# A helical minibinder against arsenate reductase

A lysine near the start of a helix, with several arginines around it, marked this site on arsenate reductase from Gammaproteobacteria. Mutants of a 65-residue minibinder were each compared with the best design so far, called the reference. All structures and binding outcomes were computed, not measured.

Target sequence: MSVEIYHNPRCSKSRATLALLEENGVTPDIRLYLENPPTEAQLADVISQLGITPRELLRKGEAEYKENNLNDDSLSDQQIIALMVQFPRLIERPIVITNGKARIGRPPEAVLEIL

Starting binder: MSARERRRRMRRRIKRHMEILEDYFEEMEAIPKSKRSEGQYIDYKADKAYYKSLKRIYRILKALQ

Predicted complex (target, then binder):
Amino acid sequence: MSVEIYHNPRCSKSRATLALLEENGVTPDIRLYLENPPTEAQLADVISQLGITPRELLRKGEAEYKENNLNDDSLSDQQIIALMVQFPRLIERPIVITNGKARIGRPPEAVLEIL
Amino acid sequence: MSARERRRRMRRRIKRHMEILEDYFEEMEAIPKSKRSEGQYIDYKADKAYYKSLKRIYRILKALQ
């Protein structure tokens, strides 16, 4: 059984989530998604497993949000996904993926639900 | 598990999380302001508020032990 985490070492919640997984005996595969972003297909699958819309995964405080007019409600889900892959700072983190399910570690304890 | 045991476990988990945040704050405060992104600043401010809440809860649990 594999567990993957979309991890940002400079994010407190990402650090806390990784520590929590390790405390529970899980050594996840770490995707440093800012350096190695997912494909559009991979991110679409993750969003489906999260049970949210692509827009709900966006980090609105990043410069790329304003620069790419992501406040425009007419953007399609696929357009939003493409922008997140092109500008991975837009992706909310951490994301833990296992057993065909996913959770955002905000709070970190939420990821325990899918283990 | 007794209520006392549940409170002790929660207190330890909160303490661990506070320690992670303390290391994070030290690292973020060492970054020159000109090199921080807006997103990093927003996260930092939210984490400072969250830390204050954790500290309050920790003190309550400590007083009940």
């Amino acid at each position: 059984m594999s567990v993957e985490i979309y991890h940002n070492p400079r994010c407190s919640k990402s650090r806390a989530t990784l520590a929590l997984l390790e405390e529970n005996g899980v050594t996840p595969d770490i995707r440093l998604y800012l350096e190695n972003p997912p494909t559009e297909a991979q991110l679409a699958d993750v969003i489906s497993q999260l049970g949210i819309t692509p827009r709900e995964l966006l980090r609105k405080g990043e410069a790329e949000y304003k620069e790419n007019n992501l406040n425009d409600d007419s953007l399609s889900d696929q357009q939003i996904i493409a922008l997140m892959v092109q500008f991975p700072r837009l992706i909310e983190r951490p994301i833990v993926i296992t057993n065909g399910k996913a959770r955002i570690g905000r709070p970190p304890e939420a990821v325990l639900e899918i283990l | 598990m007794s209520a006392r045991e549940r409170r002790r476990r929660m207190r330890r988990r909160i303490k661990r999380h506070m320690e992670i945040l303390e290391d994070y704050f030290e690292e973020m405060e060492a970054i020159p302001k000109s090199k921080r992104s807006e997103g990093q600043y927003i996260d930092y401010k939210a984490d400072k508020a969250y830390y204050k809440s954790l500290k309050r809860i920790y003190r309550i649990l400590k007083a009940l032990q």

The binder's first helix lay along the target helix carrying Ser12, Lys13, Arg15, Ala16 and Glu23. From its second helix, Asp47 and Tyr50 met target Lys13, while Asp43 paired with the target's loop residues Arg59 and Arg93.

## Both helices and the basic patch

Once Y24G+A46E was introduced, the predicted interaction with the target strengthened greatly. In the first helix, Tyr24 had rested against target Ser12, whereas glycine only grazed Ser12 and Arg15. In the second, Ala46 had lacked a steady partner, and glutamate formed a salt bridge with target Arg106.

Binder Asp43 also reached Arg106, binder Arg13 and Glu38 settled against target Leu20 and Gly61 respectively, and binder Asp47 lost its hydrogen bond to Ser12. An extra acid plausibly suited this basic patch, and removing a bulky ring may have let the helices settle, but neither swap was tested alone. Both were carried forward in the new reference.

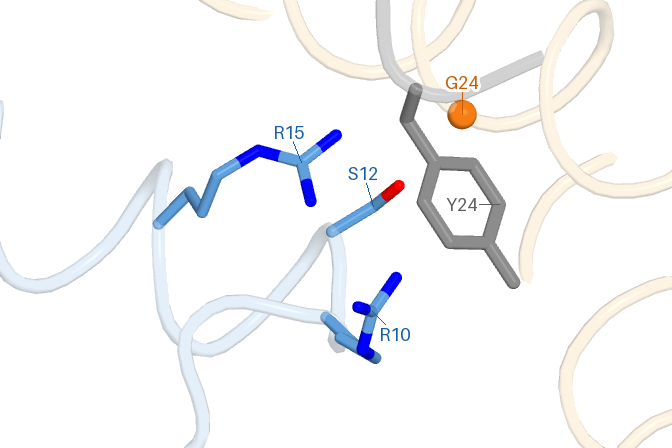
Y24G, with the old side chain in gray, the new residue in orange, and target Arg10, Ser12 and Arg15 in blue. The close-ups each come from a single predicted structure, whose polar contacts are dashed; only those that persist from model to model count as bonds in the text.

## The first helix along the target helix

The short version for R13I: likely better binding. Binder Arg13 had lain against target Leu20 and Glu23, and isoleucine kept only the Glu23 contact. Around it, binder Arg9 and Arg12 gained salt bridges to Glu23, as did binder Arg16 to target Glu22. The benefit may have come from neighboring arginines pairing more freely with this acidic edge. This mutant became the reference.

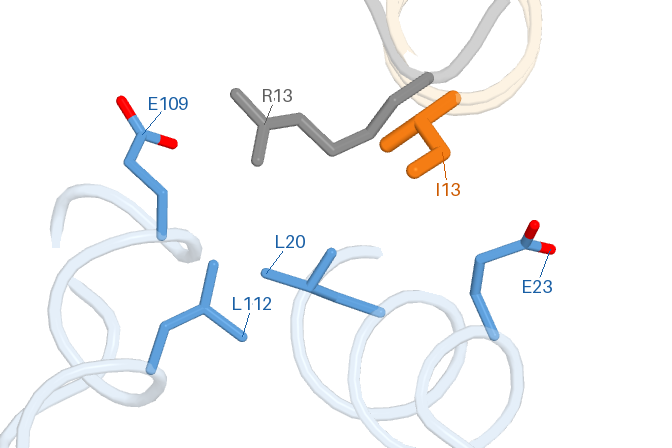
R13I beside target Leu20, Glu23, Glu109 and Leu112.

D23K in the binder, compared with the reference, produced about the same modeled binding. Aspartate and lysine alike only brushed target Arg15, probably too lightly for the charge reversal to matter. The swap was not kept.

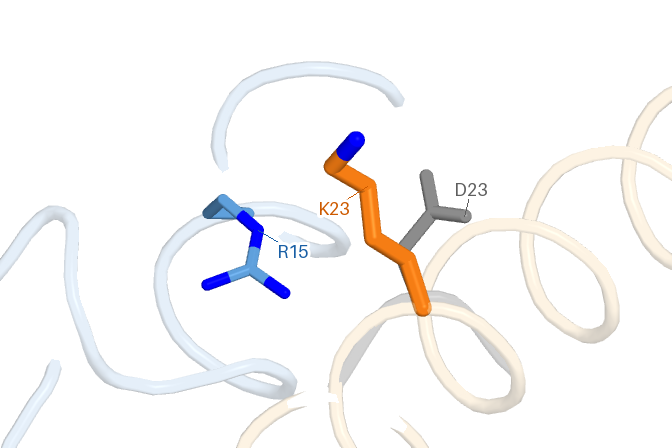
D23K near target Arg15.

The H17N mutant was predicted to engage the target about as strongly as the reference did. Binder His17 had nestled against target Ala16, Leu20 and Pro108, while the smaller asparagine just reached Ala16 and Ala19. The ring's packing therefore seemed dispensable, although histidine stayed in the reference.

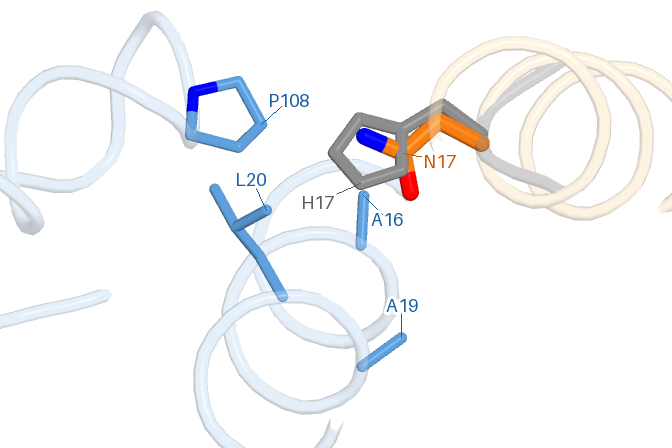
H17N among target Ala16, Ala19, Leu20 and Pro108.

With I20L in place, the computed interaction weakened sharply. Binder Ile20 had covered target Ser12, Arg15 and Ala16, and leucine held Arg15 and Ala16 but not Ser12. The two side chains match in size and are similarly hydrophobic, so shape was the likely issue: isoleucine branches closer to the backbone, which may have fitted better against the target helix. Ile20 was retained.

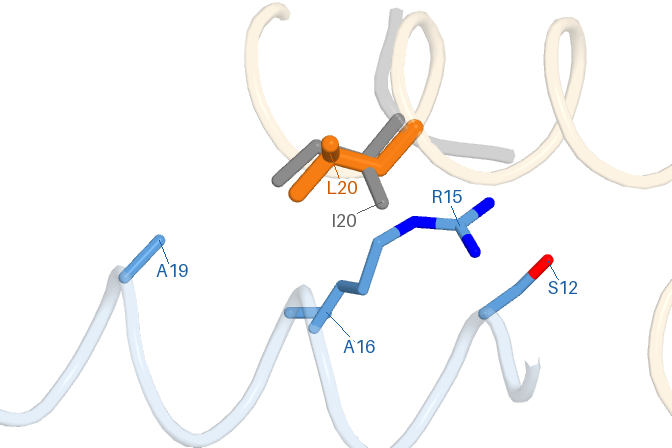
I20L against target Ser12, Arg15, Ala16 and Ala19.

## The second helix at the Gly61 loop and Lys13

For G39E, the short version was likely worse binding. Binder Gly39 had hydrogen-bonded through its backbone to target Arg59 and to the backbone of Gly61. Glutamate kept the Gly61 bond, added another, lay against Arg59, Gly61 and Glu62, and formed a salt bridge with Arg59. It also came close to the like charge of target Glu92.

Elsewhere, the backbone of binder Ile20 gained a hydrogen bond to target Arg15, and binder Arg16 lost its bridge to Glu22. Repulsion or crowding at the loop may have outweighed the added contacts, and glycine stayed.

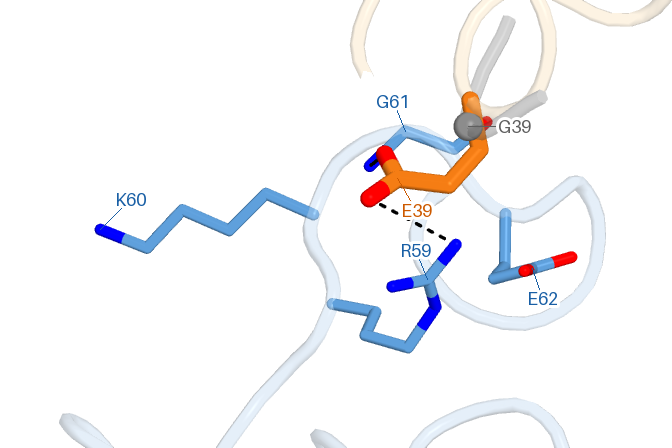
G39E beside target Arg59, Lys60, Gly61 and Glu62.

Compared with the reference, E38Y+D47K produced far looser predicted binding. Binder Glu38 had leaned on target Gly61 and binder Asp47 had paired with target Lys13, but the mutant could not be placed reliably and was dropped. A lysine facing Lys13 would be expected to turn attraction into repulsion, although the effects of the two swaps could not be separated.

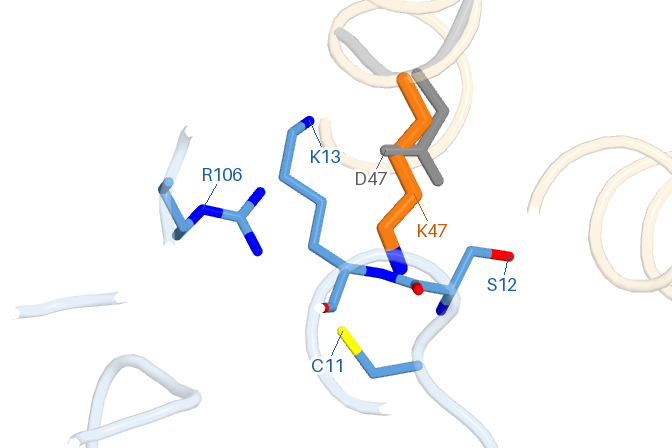
D47K, with the mutant laid onto the earlier design's pose, near target Cys11, Ser12, Lys13 and Arg106.

## Charged side chains around the interface

The D23E mutant engaged the target about as strongly as the reference in the model. Despite its extra length, glutamate still only skimmed target Arg15, and the bridge from binder Arg16 to target Glu22 disappeared at no evident cost. The reference stood.

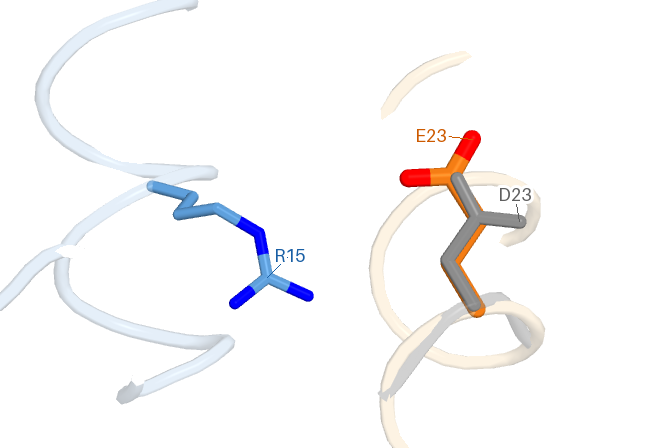
D23E alongside target Arg15.

Once R16K was introduced, the predicted interaction persisted essentially unaltered. Binder Arg16 had touched target Ala19 and paired with Glu22. Lysine found no lasting partner, while binder His17 gained a hydrogen bond to the backbone of target Ala16. Arginine's specific contacts appeared replaceable, but the swap was not adopted.

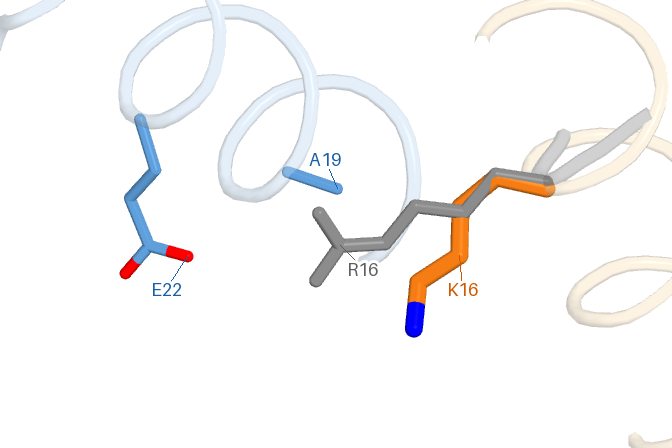
R16K near target Ala19 and Glu22.

K55R, in short: likely no change in binding. Neither lysine nor arginine at this second-helix position made a stable contact with the target, and the charge was conserved. Lys55 remained.

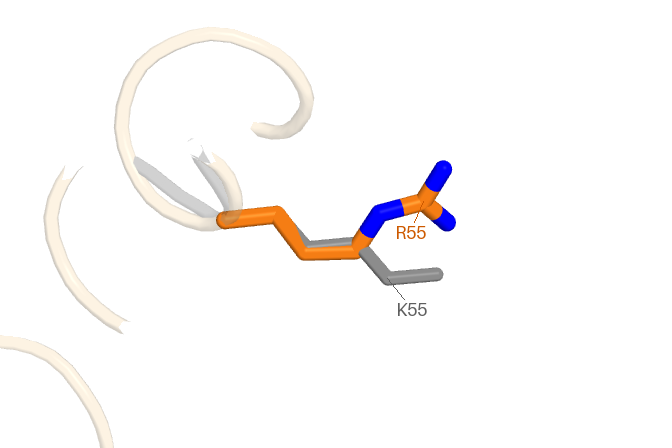
K55R, with no target residue close enough to be drawn.

## Both helices over the target helix

L21T+D47V in the binder gave much looser computed binding than the reference. Binder Leu21 had only grazed target Ser12, whereas binder Asp47 had bridged to Lys13. No dependable bound structure emerged, and the pair was discarded. Loss of the acid was the natural suspect, as in the earlier mutant lacking Asp47, but threonine could also have disturbed the first helix.

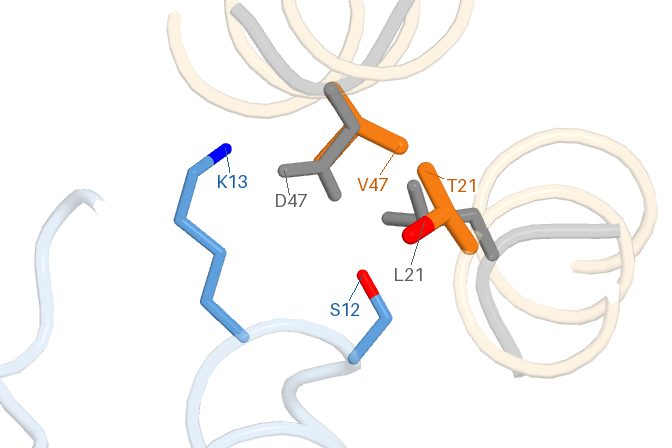
L21T+D47V near target Ser12 and Lys13.

The R16L mutant was predicted to engage the target less strongly than the reference. Leucine gave up arginine's bridge to target Glu22 and scarcely reached Ala19, while binder His17 again bonded to the backbone of target Ala16. Lysine had shed the same contacts without penalty, so contacts alone did not explain the drop. A positive charge near target Glu22 and Glu23 may have helped even without a fixed partner. Arg16 was kept.

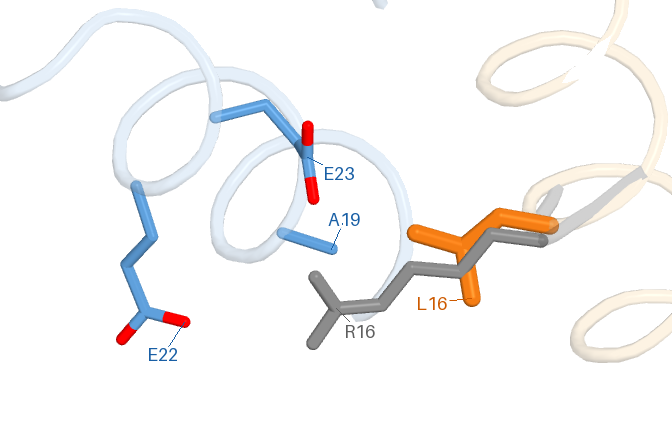
R16L beside target Ala19, Glu22 and Glu23.

After I20Q was introduced, the modeled interaction weakened greatly. Isoleucine had sat against target Ser12, Arg15 and Ala16, but the glutamine mutant had no trustworthy placement and was set aside. A flexible polar side chain probably suited this close packing poorly. Together with I20L, the result suggested a need for isoleucine's particular shape.

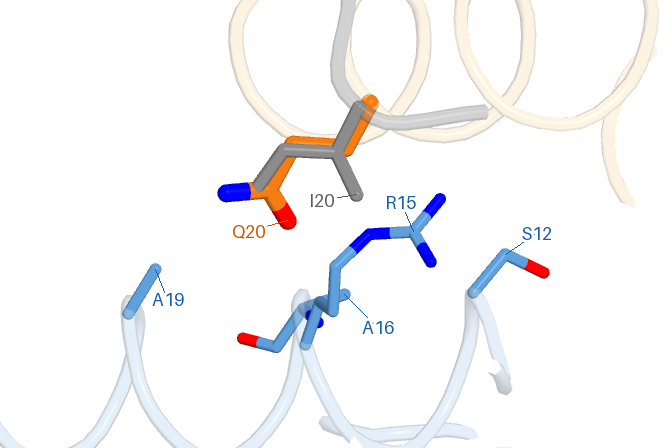
I20Q among target Ser12, Arg15, Ala16 and Ala19.

## Along the second helix

The short version for Y50R: binding likely unchanged. Binder Tyr50 had spread across target Lys13, Pro107, Pro108 and Glu109, with a hydrogen bond to Glu109. Arginine replaced all this with a salt bridge to Glu109.

Binder Ser37 gained a hydrogen bond to target Glu62, binder Glu38 a backbone bond with target Gly61, and binder Glu46 a bridge to Lys13. Meanwhile, binder Arg16 and His17 let go of target Glu22 and Leu20 respectively. Gains and losses may have balanced, and tyrosine stayed.

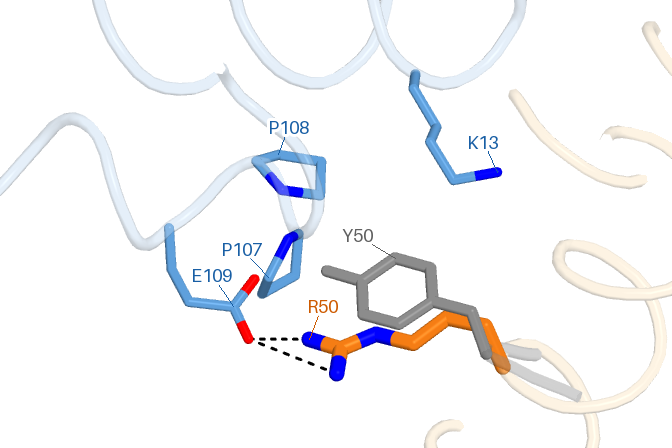
Y50R against target Lys13, Pro107, Pro108 and Glu109.

D47P, set against the reference, produced far looser predicted binding. Aspartate had paired with target Lys13, and with proline the model found no convincing complex. This mutant isolated position 47 but not the cause, since proline both removes the charge and tends to break a helix. Asp47 was retained.

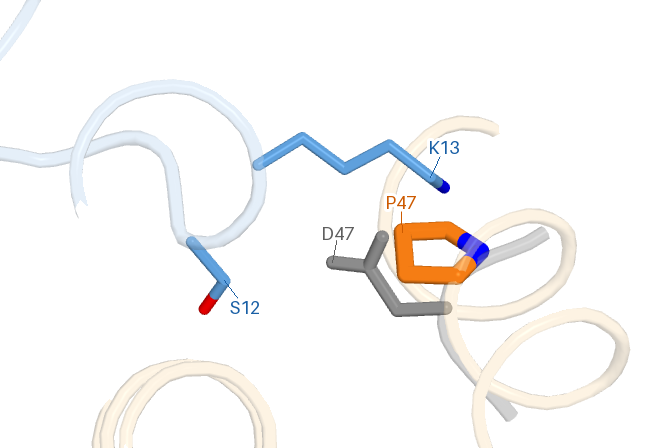
D47P, with the mutant laid onto the earlier design's pose, beside target Ser12 and Lys13.

The E38L mutant was expected to engage the target about as well as the reference. Leucine rested on target Gly61 just as glutamate had, suggesting that this contact needed no charge. Binder Arg16 lost its bridge to target Glu22, and the swap was not carried forward.

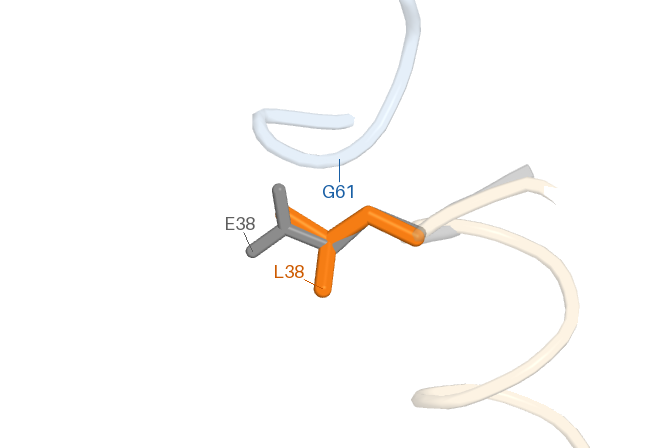
E38L next to target Gly61.

## Contacts at target Ala16, Gly61 and Ser12

Once H17Q was introduced, the predicted interaction strengthened. Histidine had contacted target Ala16, Leu20 and Pro108, whereas glutamine concentrated on Ala16, lying against it and hydrogen-bonding to its backbone. Glutamine is a carbon longer than asparagine, which may explain why it made a bond that the shorter amide had missed.

Binder Ile20 also lost its contact with target Ser12, so that loss alone was unlikely to account for the I20L result. The H17Q mutant became the reference.

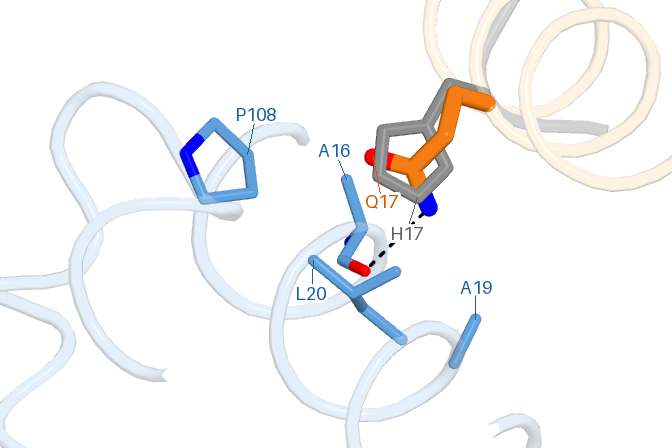
H17Q among target Ala16, Ala19, Leu20 and Pro108.

For E38K, the verdict was likely no change in binding. Lysine lay against target Gly61, as glutamate and leucine had, so the position seemed indifferent to charge. Glu38 stayed.

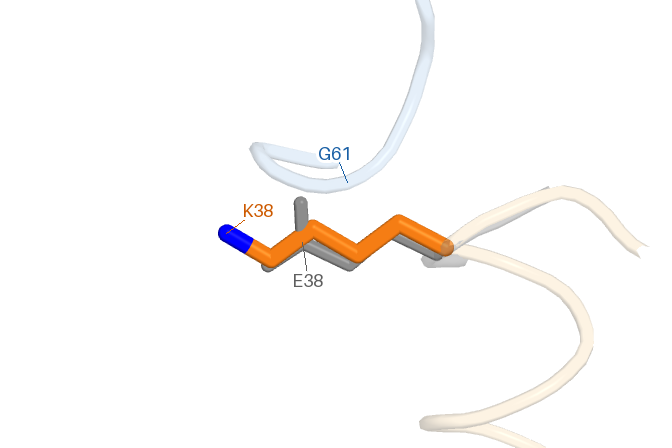
E38K beside target Gly61.

L21K in the binder produced modeled binding roughly equivalent to the reference. Where leucine had hardly reached target Ser12, lysine hydrogen-bonded to it, but also brought its charge near target Lys13. Binder Gln17 and Ile20 picked up packing on target Leu20 and Ser12 respectively. Target Lys13 gained a hydrogen bond with the backbone of binder Asp43 and lost its contact with binder Tyr50. Repulsion may have offset the gains, and the swap was not kept.

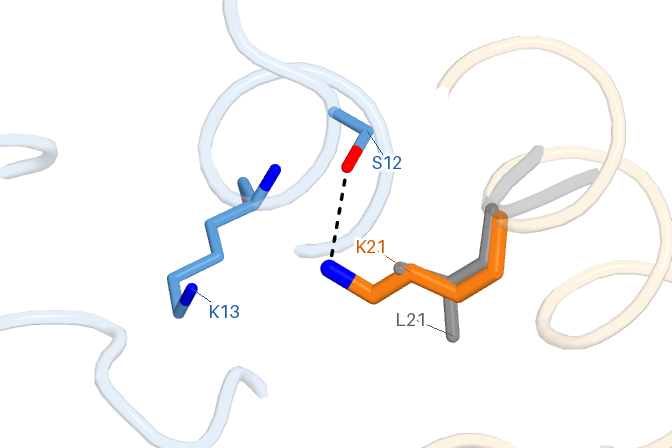
L21K near target Ser12 and Lys13.

## The whole interface

The best design overall carried R13I+H17Q+Y24G+A46E. It was predicted to bind far better than the start, and its interface was modeled with confidence.

Final binder: MSARERRRRMRRIIKRQMEILEDGFEEMEAIPKSKRSEGQYIDYKEDKAYYKSLKRIYRILKALQ

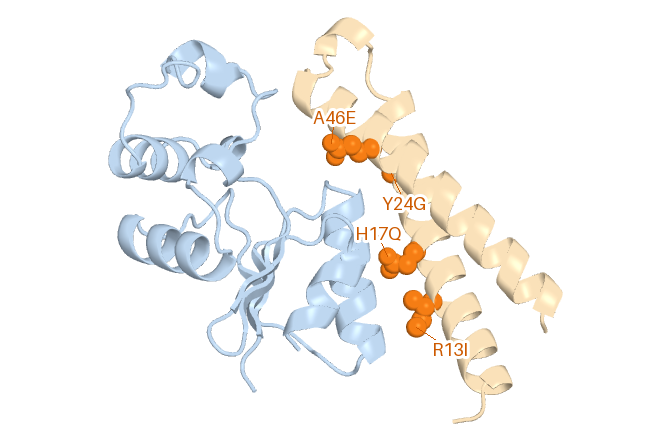
The whole final complex, with the target in pale blue, the binder in pale orange, and the side chains that differ from the start as orange spheres.

On the binder's second helix, the predictions favored acids facing the target's basic patch: Asp43 at Arg59, Arg93 and Arg106, Glu46 at Arg106, and Asp47 at Lys13. Asp43 was never varied, and Glu46 was tested only together with Gly24. Glycine was preferred to glutamate at binder position 39, where the backbone met the target's Gly61 loop. Either tyrosine or arginine served at position 50, opposite target Glu109.

On the first helix, they favored Ile20 over target Arg15 and Ala16, Gln17 reaching the Ala16 backbone, and Ile13 flanked by basic residues near target Glu22 and Glu23. Binder Glu27, also never varied, paired with Arg15. Binder positions 21, 23, 38 and 55 tolerated the single swaps tried there.

The predictions argued against replacing binder Asp47, changing Ile20 even to leucine, trading the positive charge at position 16 for a hydrophobic side chain, or placing an acid at position 39, close to target Glu92.